# Changing a minibinder against a DUF6565 protein

The target is a DUF6565 domain-containing protein from Bacteroidota.

Target sequence: MRNLFILLITLFMVTSCAPSSKEEYLERYKKFMDEVTENYKTYSPEQWEMANEKFARFNNQWYLKFRPNLTWTEKATIAGYQLKYQGLRVACELGTFYDENMKTEMDELRSKVQYYVDNHLEEDLERFLEEVKVAGKAIYEELKRMADEINNNTNQ

Starting binder: DEYEEIVRKILEAVKLFIKLVANPEGEEAPENDQKFNQVLQELKELAEEEGGGESGEEFLERLFAAFLEIAEESENADPILVQGFQILYKLLFQ

Co-folded model of the target and the binder:
């Protein structure tokens, strides 16, 4: 009985495998993404289920734990991982496989984003600002009216 | 006016986020990260003035969602701008 109790305590402690720091969280996430990218073409349905669960843990349980300590640069890195993972899953579900051409396409995607930032982003945002100033005004006024109504009812 | 200030700050946040996604390890990333945190803090303060406390955060979420919908329906919005806006919305409010 004592040995079984010690075994159960040991198993409980081993199953508590959350990262202990944001640096470990980010390193594990990167390692997970590298592993999926390299191996996803041979994943069985069970391996995809395990990968999906681990991916969800990175984005929910562990993300919530470290969110107060993440910089926006680090959150942007995580957003990049989310995009990549979704692309690999969709390619696999549609019966297409990730290959060396897909790796090249992912590198080109980041280059396309950088080109857009360097050449078009500022101009597009100025144009969009004018569009939102007109189209969004009525929505803003209604939201403000609703907020004022809620505050008045609470102060009664 | 206060609406135009909120619009400018939301779009500034989207801009800084897209720059961070494009080059998160670049020499400009620490400055962009700092500016982004400042813009978000200023947005939080403005939203609290308009809606107060918890309703202020909900106020900002709904306004951000409305602007995202305008971007998604715009014929002139670049897909990269829309996608960056979508991802930022999810990170901020989901």
């Amino acid at each position: 009985m004592r040995n079984l109790f010690i075994l159960l305590i040991t198993l409980f402690m081993v199953t508590s495998c959350a990262p202990s720091s944001k640096e470990e969280y980010l390193e594990r996430y990167k390692k997970f993404m590298d592993e999926v990218t390299e191996n996803y073409k041979t994943y069985s349905p069970e391996q995809w289920e395990m990968a999906n669960e681990k991916f969800a843990r990175f984005n929910n349980q562990w993300y919530l734990k470290f969110r107060p300590n993440l910089t926006w640069t680090e959150k942007a890195t995580i957003a990049g991982y989310q995009l990549k993972y979704q692309g690999l899953r969709v390619a696999c579900e549609l019966g297409t496989f990730y290959d060396e051409n897909m790796k090249t396409e992912m590198d080109e995607l980041r280059s396309k984003v950088q080109y857009y930032v360097d050449n078009h982003l500022e101009e597009d945002l100025e144009r969009f600002l004018e569009e939102v100033k007109v189209a969004g005004k009525a929505i803003y006024e209604e939201l403000k009216r609703m907020a004022d109504e809620i505050n008045n009812n609470t102060n009664q | 006016d206060e609406y135009e200030e909120i619009v400018r700050k939301i779009l500034e946040a989207v801009k800084l986020f897209i720059k961070l996604v494009a080059n998160p390890e670049g020499e400009e990333a620490p400055e962009n990260d700092q500016k982004f945190n400042q813009v978000l803090q200023e947005l939080k303060e403005l939203a609290e003035e308009e809606g107060g406390g918890e309703s202020g955060e909900e106020f900002l979420e709904r306004l951000f969602a409305a602007f995202l919908e305008i971007a998604e329906e715009s014929e002139n919005a670049d897909p990269i701008l829309v996608q960056g806006f979508q991802i930022l919305y999810k990170l901020l409010f989901q």

All structures and binding effects here are computed estimates that experiments would need to confirm.

## Round 1

Gain, loss or no change from V21I and S55L?

A predicted gain, making this variant the incumbent. The binder's Ser55 had no steady partner, whereas Leu55 rests against target Ile150. Ile21 gives up valine's contact with target Ala76 and backbone hydrogen bond to Arg110. The new hydrophobic contact may explain the gain, though neither change is tested alone.

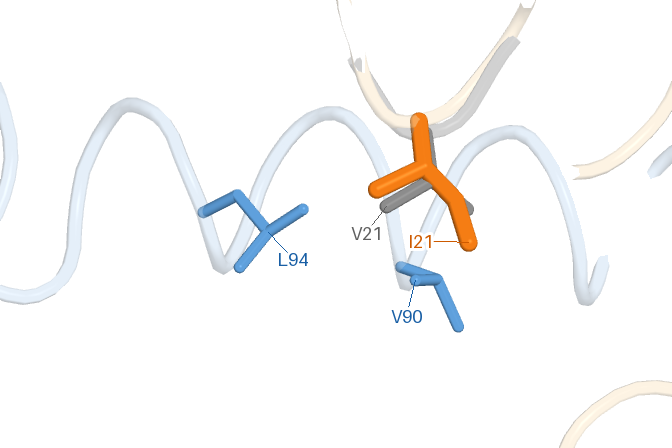
V21I near target Val90 and Leu94, with the old side chain gray, the new one orange and target residues blue. These views use one predicted model apiece and draw its polar contacts as dashes; a bond that most other predictions lack is treated as absent in the text.

## Round 2

True or false: V7A, E57A and L91M strengthen binding.

False; predicted binding is essentially unchanged, and the incumbent stays. Ala7 only grazes target Leu129 and Val132, which valine pressed against. Previously idle positions find partners: Ala57 meets target Trp72, and Met91 meets Gln82 and Leu83. These effects may cancel.

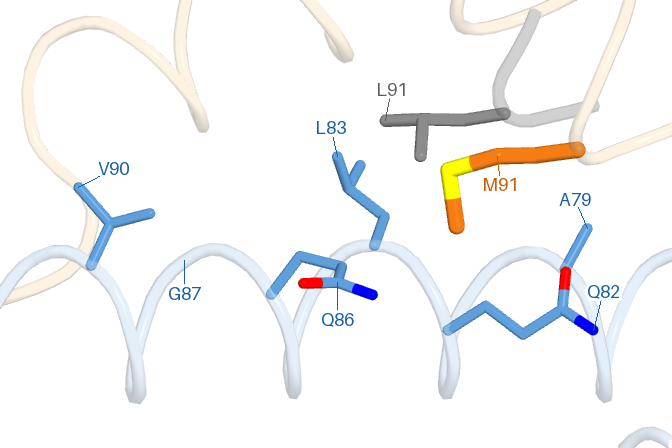
L91M beside target Gln82 and Leu83.

## Round 3

Do L91M and L92M weaken or strengthen the binder's grip?

They strengthen the modelled grip, and both are kept. Neither leucine in binder helix 4 held a steady contact. Met91 now lies against target Tyr63, Trp72, Lys75 and Ile78, and Met92 against Trp72. Flexible, unbranched methionine plausibly fits this largely hydrophobic patch better.

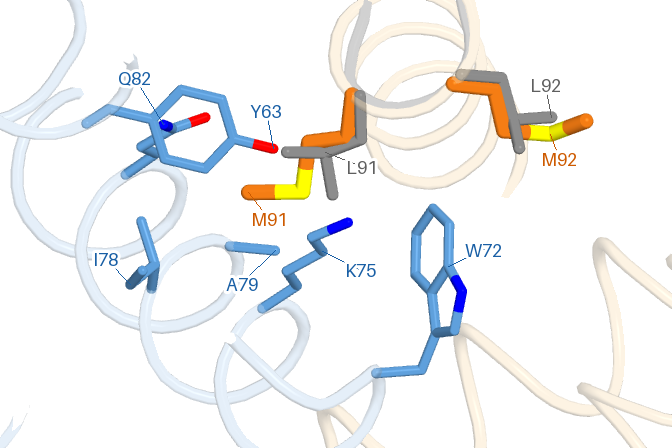
L91M and L92M with target Tyr63, Trp72, Lys75 and Ile78.

## Round 4

Would D78W with Q94E hurt the grip?

Yes, predicted binding weakens, so both are dropped. In a binder loop, Trp78 leaves target Tyr116 for Asp124, Arg127 and Phe128, removing a like-charge pairing with Asp124. At the binder's end, Glu94 loses glutamine's backbone hydrogen bond to target Arg67. The lost contacts may outweigh the electrostatic relief.

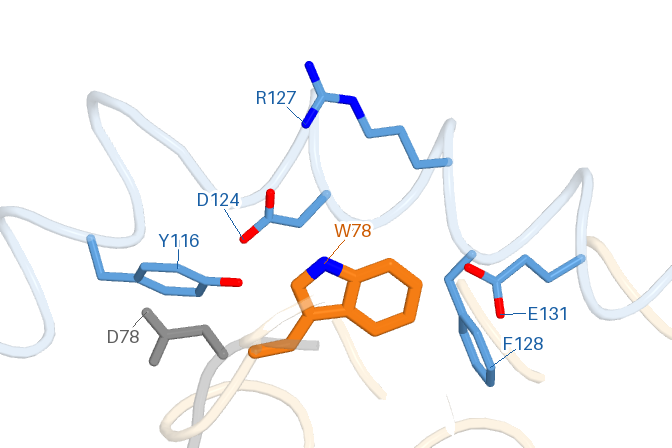
D78W among target Tyr116, Asp124, Arg127 and Phe128.

## Round 5

Do L11D and A22I make the binder bind better?

No, it is predicted to bind far worse, and the incumbent stands. In binder helix 1, Leu11 covered target Phe128 and Leu129, while Ala22 sat against Val113 and Gln114. The variant's placement is too uncertain to read new contacts. Burying a charge on a hydrophobic surface is a likely cost, and isoleucine may crowd alanine's spot.

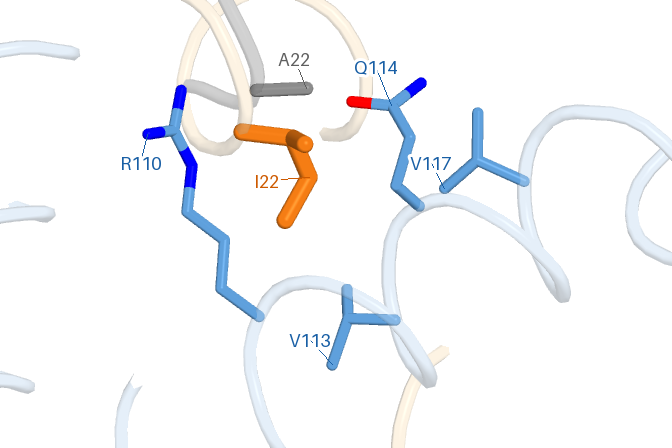
A22I near target Val113 and Gln114.

## Round 6

Gain, loss or no change from I6D and E50R?

A large predicted loss; neither is kept. The binder's Asp6 hydrogen-bonds to target Tyr140, which isoleucine only brushed. Arg50 retains glutamate's hydrogen bond to Tyr140 but replaces the salt bridge to target Lys144 with a meeting of positive charges, a plausible source of the damage.

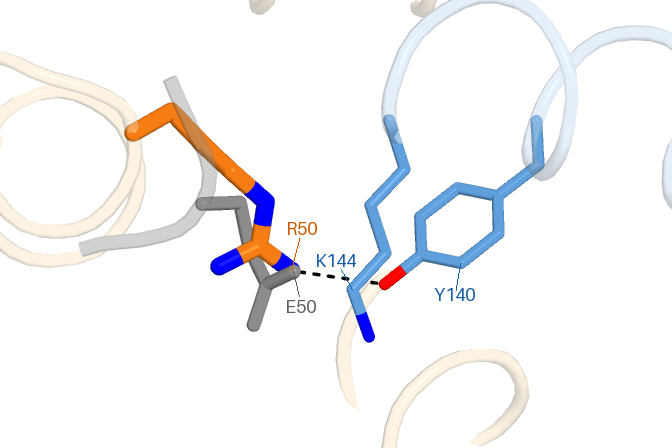
E50R beside target Tyr140 and Lys144.

## Round 7

True or false: V7A and G51A strengthen binding.

True, predicted binding improves, and both join the incumbent. Ala7 again loosens contact with target Leu129 and Val132. Ala51 forms a backbone hydrogen bond to target Asn151, which glycine hardly reached. Alanine also favors helices more than glycine does, so it may steady binder helix 2.

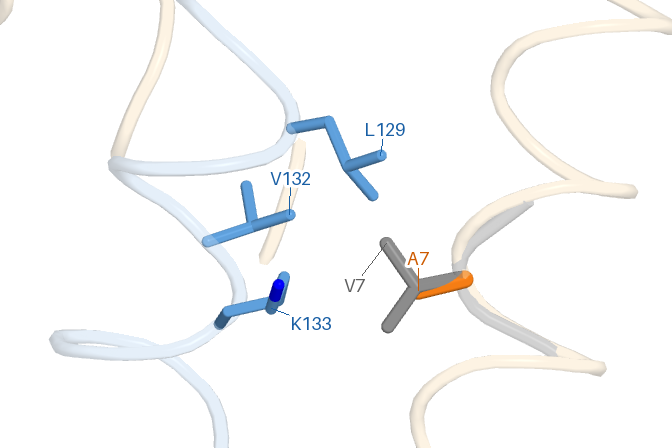
V7A facing target Leu129 and Val132.

## Round 8

Do E2K and Q34E weaken or strengthen the grip?

Neither; the computed grip is essentially unchanged, as is the incumbent. Binder position 2 only skims target Tyr140 with either charge, and position 34 has no steady partner before or after. Charge seems to matter little at these peripheral sites.

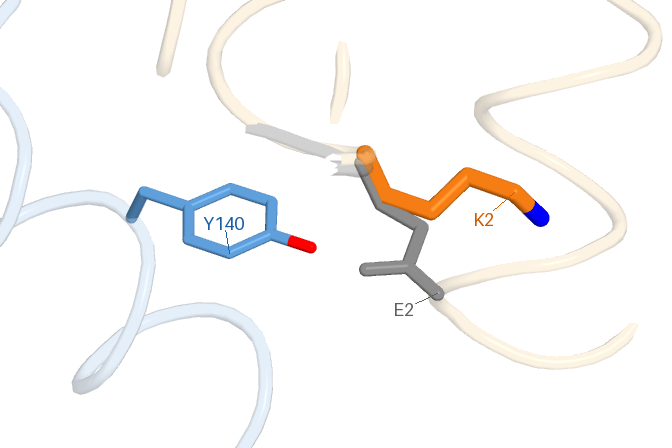
E2K near target Tyr140.

## Round 9

Would I6M, M91W and Q94L hurt the grip?

Yes, binding is expected to weaken, and none is retained. Trp91 moves to target Ala79 and Leu83, abandoning methionine's patch around Trp72 and its backbone hydrogen bond to Arg67. The rigid ring may not fit there. Leu94 loses faint contact with target Leu64 and Arg67, while Met6, like isoleucine, merely brushes Tyr140.

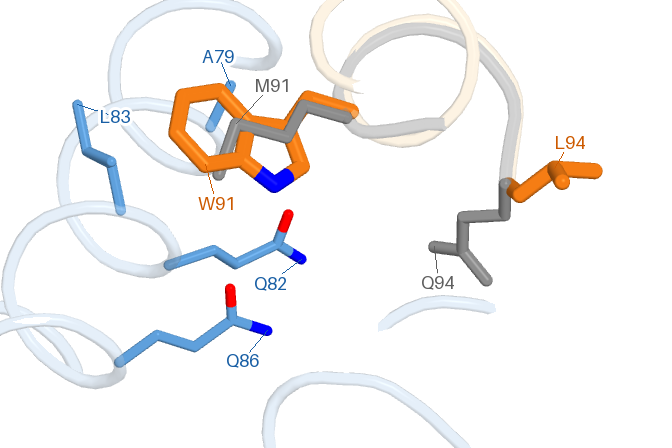
M91W and Q94L with target Ala79, Gln82 and Leu83.

## Round 10

Do Y3K and L81I make the binder bind better?

No, predicted binding falls sharply, leaving the incumbent in place. The binder's Tyr3 lay along the target helix from Val132 to Tyr140, hydrogen-bonding to the backbone of Val132 and Lys137. Lys3 keeps only the Tyr140 contact. Ile81 holds target Leu125 but trades Tyr116 for Leu121 and Asp124. Losing tyrosine's ring and hydroxyl is the likelier cost.

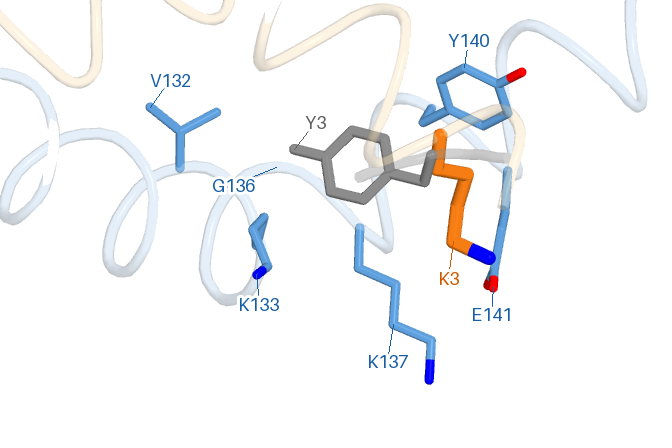
Y3K beside target Val132, Lys137 and Tyr140.

## Round 11

Gain, loss or no change from F17I, A22H and A51R?

A large predicted loss, and all are discarded. Ile17 loses phenylalanine's hold on target Trp72, Lys75, Ala76 and Ala79, perhaps for lack of reach. His22 keeps target Val113 but not Gln114. Arg51 exchanges the hydrogen bond to target Asn151 for contact with positively charged Lys144. Each could contribute.

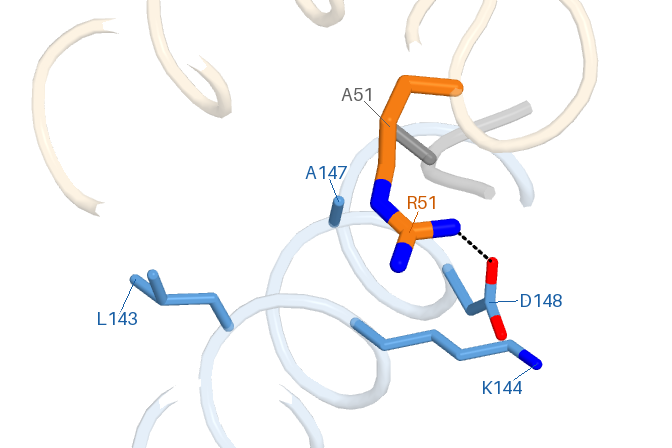
A51R near target Lys144 and Ala147.

## Round 12

True or false: I6M and A71L strengthen binding.

False; modelled binding stays about level, so the incumbent remains. Met6 still hardly meets target Tyr140. In binder helix 3, Leu71 touches target Phe128 as alanine did, while the binder's Phe85 loses that contact. The added bulk may just substitute for a neighbor.

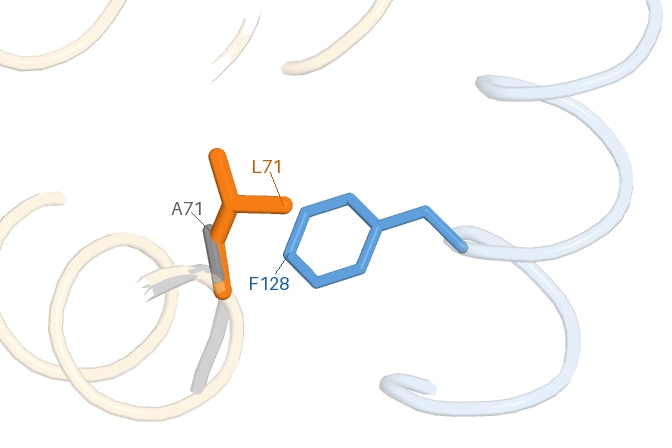
A71L against target Phe128.

## Round 13

Do K15H, S74L and I87H weaken or strengthen the grip?

They greatly weaken the predicted grip and are set aside. The binder shifts on the target. His15 keeps lysine's neighbors but, being shorter and mostly neutral, lacks its salt bridge to target Glu122. Leu74 touches target Phe128 and Glu131 but loses serine's hydrogen bond to the latter. His87 forfeits isoleucine's hydrophobic contact with target Ala79 and Leu83.

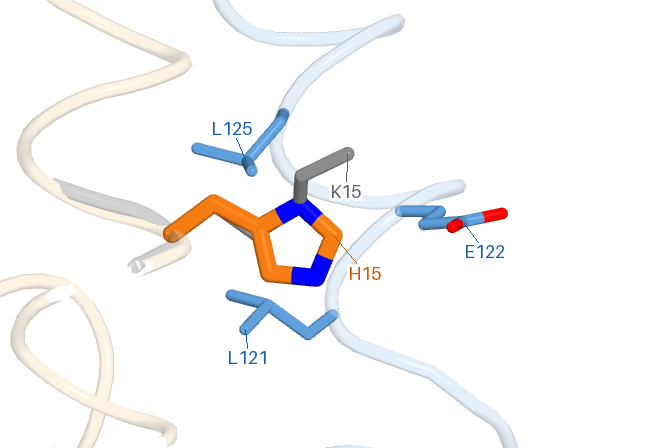
K15H beside target Leu121, Glu122 and Leu125.

## Round 14

Would F17W, I21V and I70S hurt the grip?

Yes, predicted binding weakens, and the incumbent holds. Trp17 preserves phenylalanine's contacts. Ile21 by now touches target Ala76, Ala79, Leu83 and Val113, of which valine keeps only Ala76. Ser70 retains target Phe128 and Val132 but loses Ala135. Thinner hydrophobic coverage is a reasonable explanation.

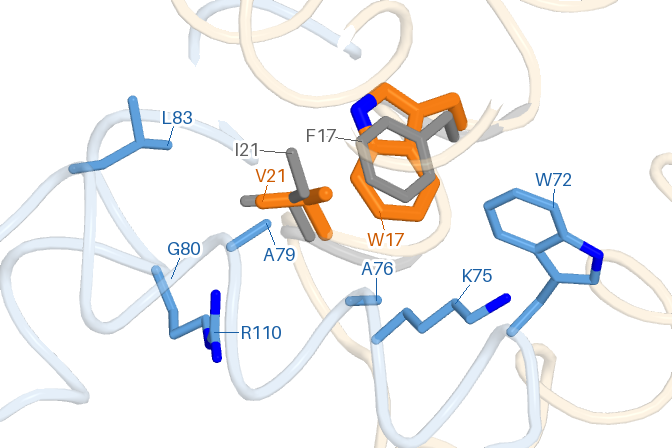
I21V and F17W with target Trp72, Ala76, Ala79 and Leu83.

## Round 15

Do A13L, L43A and A71L make the binder bind better?

Yes, predicted binding rises, and all are carried forward. Binder positions 13 and 43 have no steady target contact before or after, and Leu71 again meets target Phe128. Elsewhere, the binder's Phe67 gains contact with Phe128, and its Asp33 hydrogen-bonds to the backbone of target Trp72. Since A71L brought no gain alongside I6M, repacking within the binder may be responsible; the changed residues' contacts do not explain it.

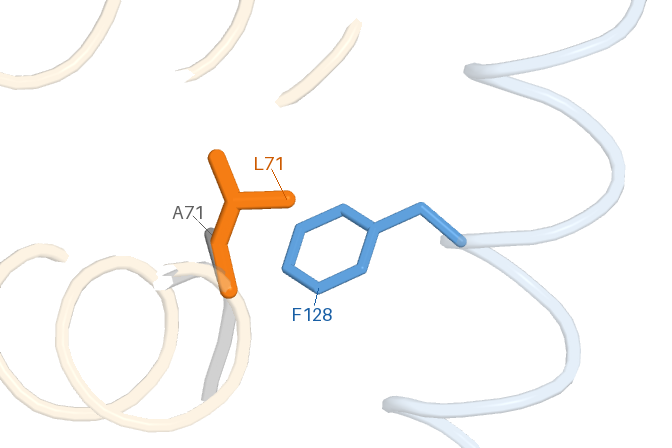
A71L next to target Phe128.

## Round 16

Gain, loss or no change from Y3L, E50A and L88H?

A large predicted loss, so none is adopted. Leu3 loses tyrosine's hydrogen bond to target Val132 and its contact with Tyr140. Ala50 hydrogen-bonds to Tyr140 through backbone but cannot form a salt bridge with target Lys144. His88 only grazes target Trp72, which leucine rested against. Any of these could matter.

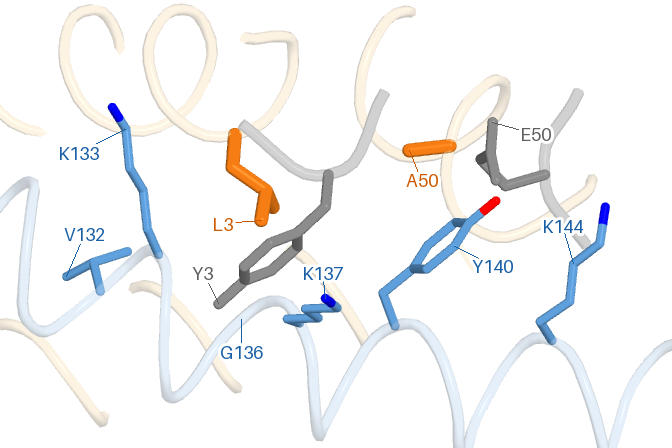
Y3L and E50A with target Val132, Tyr140 and Lys144.

## What does this target want from a binder?

The best design comes from round 15. It has a confidently modelled interface and is predicted to bind far better than the start.

Final binder: DEYEEIARKILELVKLFIKLIANPEGEEAPENDQKFNQVLQEAKELAEEEAGGELGEEFLERLFAAFLEILEESENADPILVQGFQILYKMMFQ

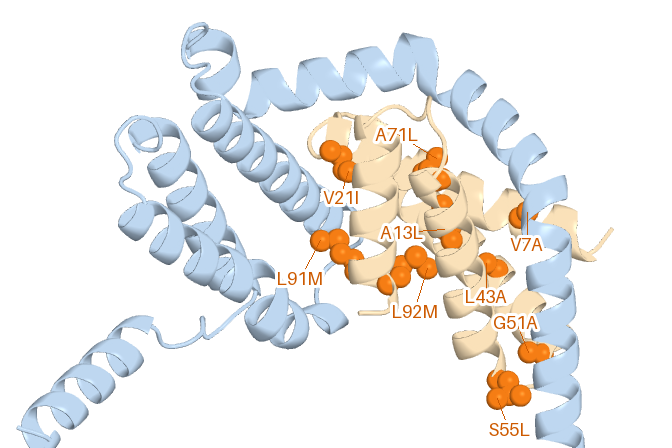
The final complex, with the target pale blue, the binder pale orange and side chains that differ from the start as orange spheres.

The predictions favor broad hydrophobic coverage of the target's helices. The binder's Phe17, Leu88 and flexible Met91 and Met92 gather around target Trp72 and its neighbors. Binder Ile21 and Ile87 cover target Ala79 and Leu83, binder Leu11 and Ile70 cover target Phe128, and binder Leu55 reaches target Ile150.

They also favor tyrosine at binder position 3, for its ring and hydrogen bonding, and small residues at 22 and 51. Charges should complement the target: binder Lys15 faces Glu122, and binder Glu50 faces Lys144.

The modelled losses argue against polar or charged replacements at hydrophobic contacts, positive charge near target Lys144, and tryptophan in place of binder Met91. Because every round combines changes, these single-position preferences remain inferences.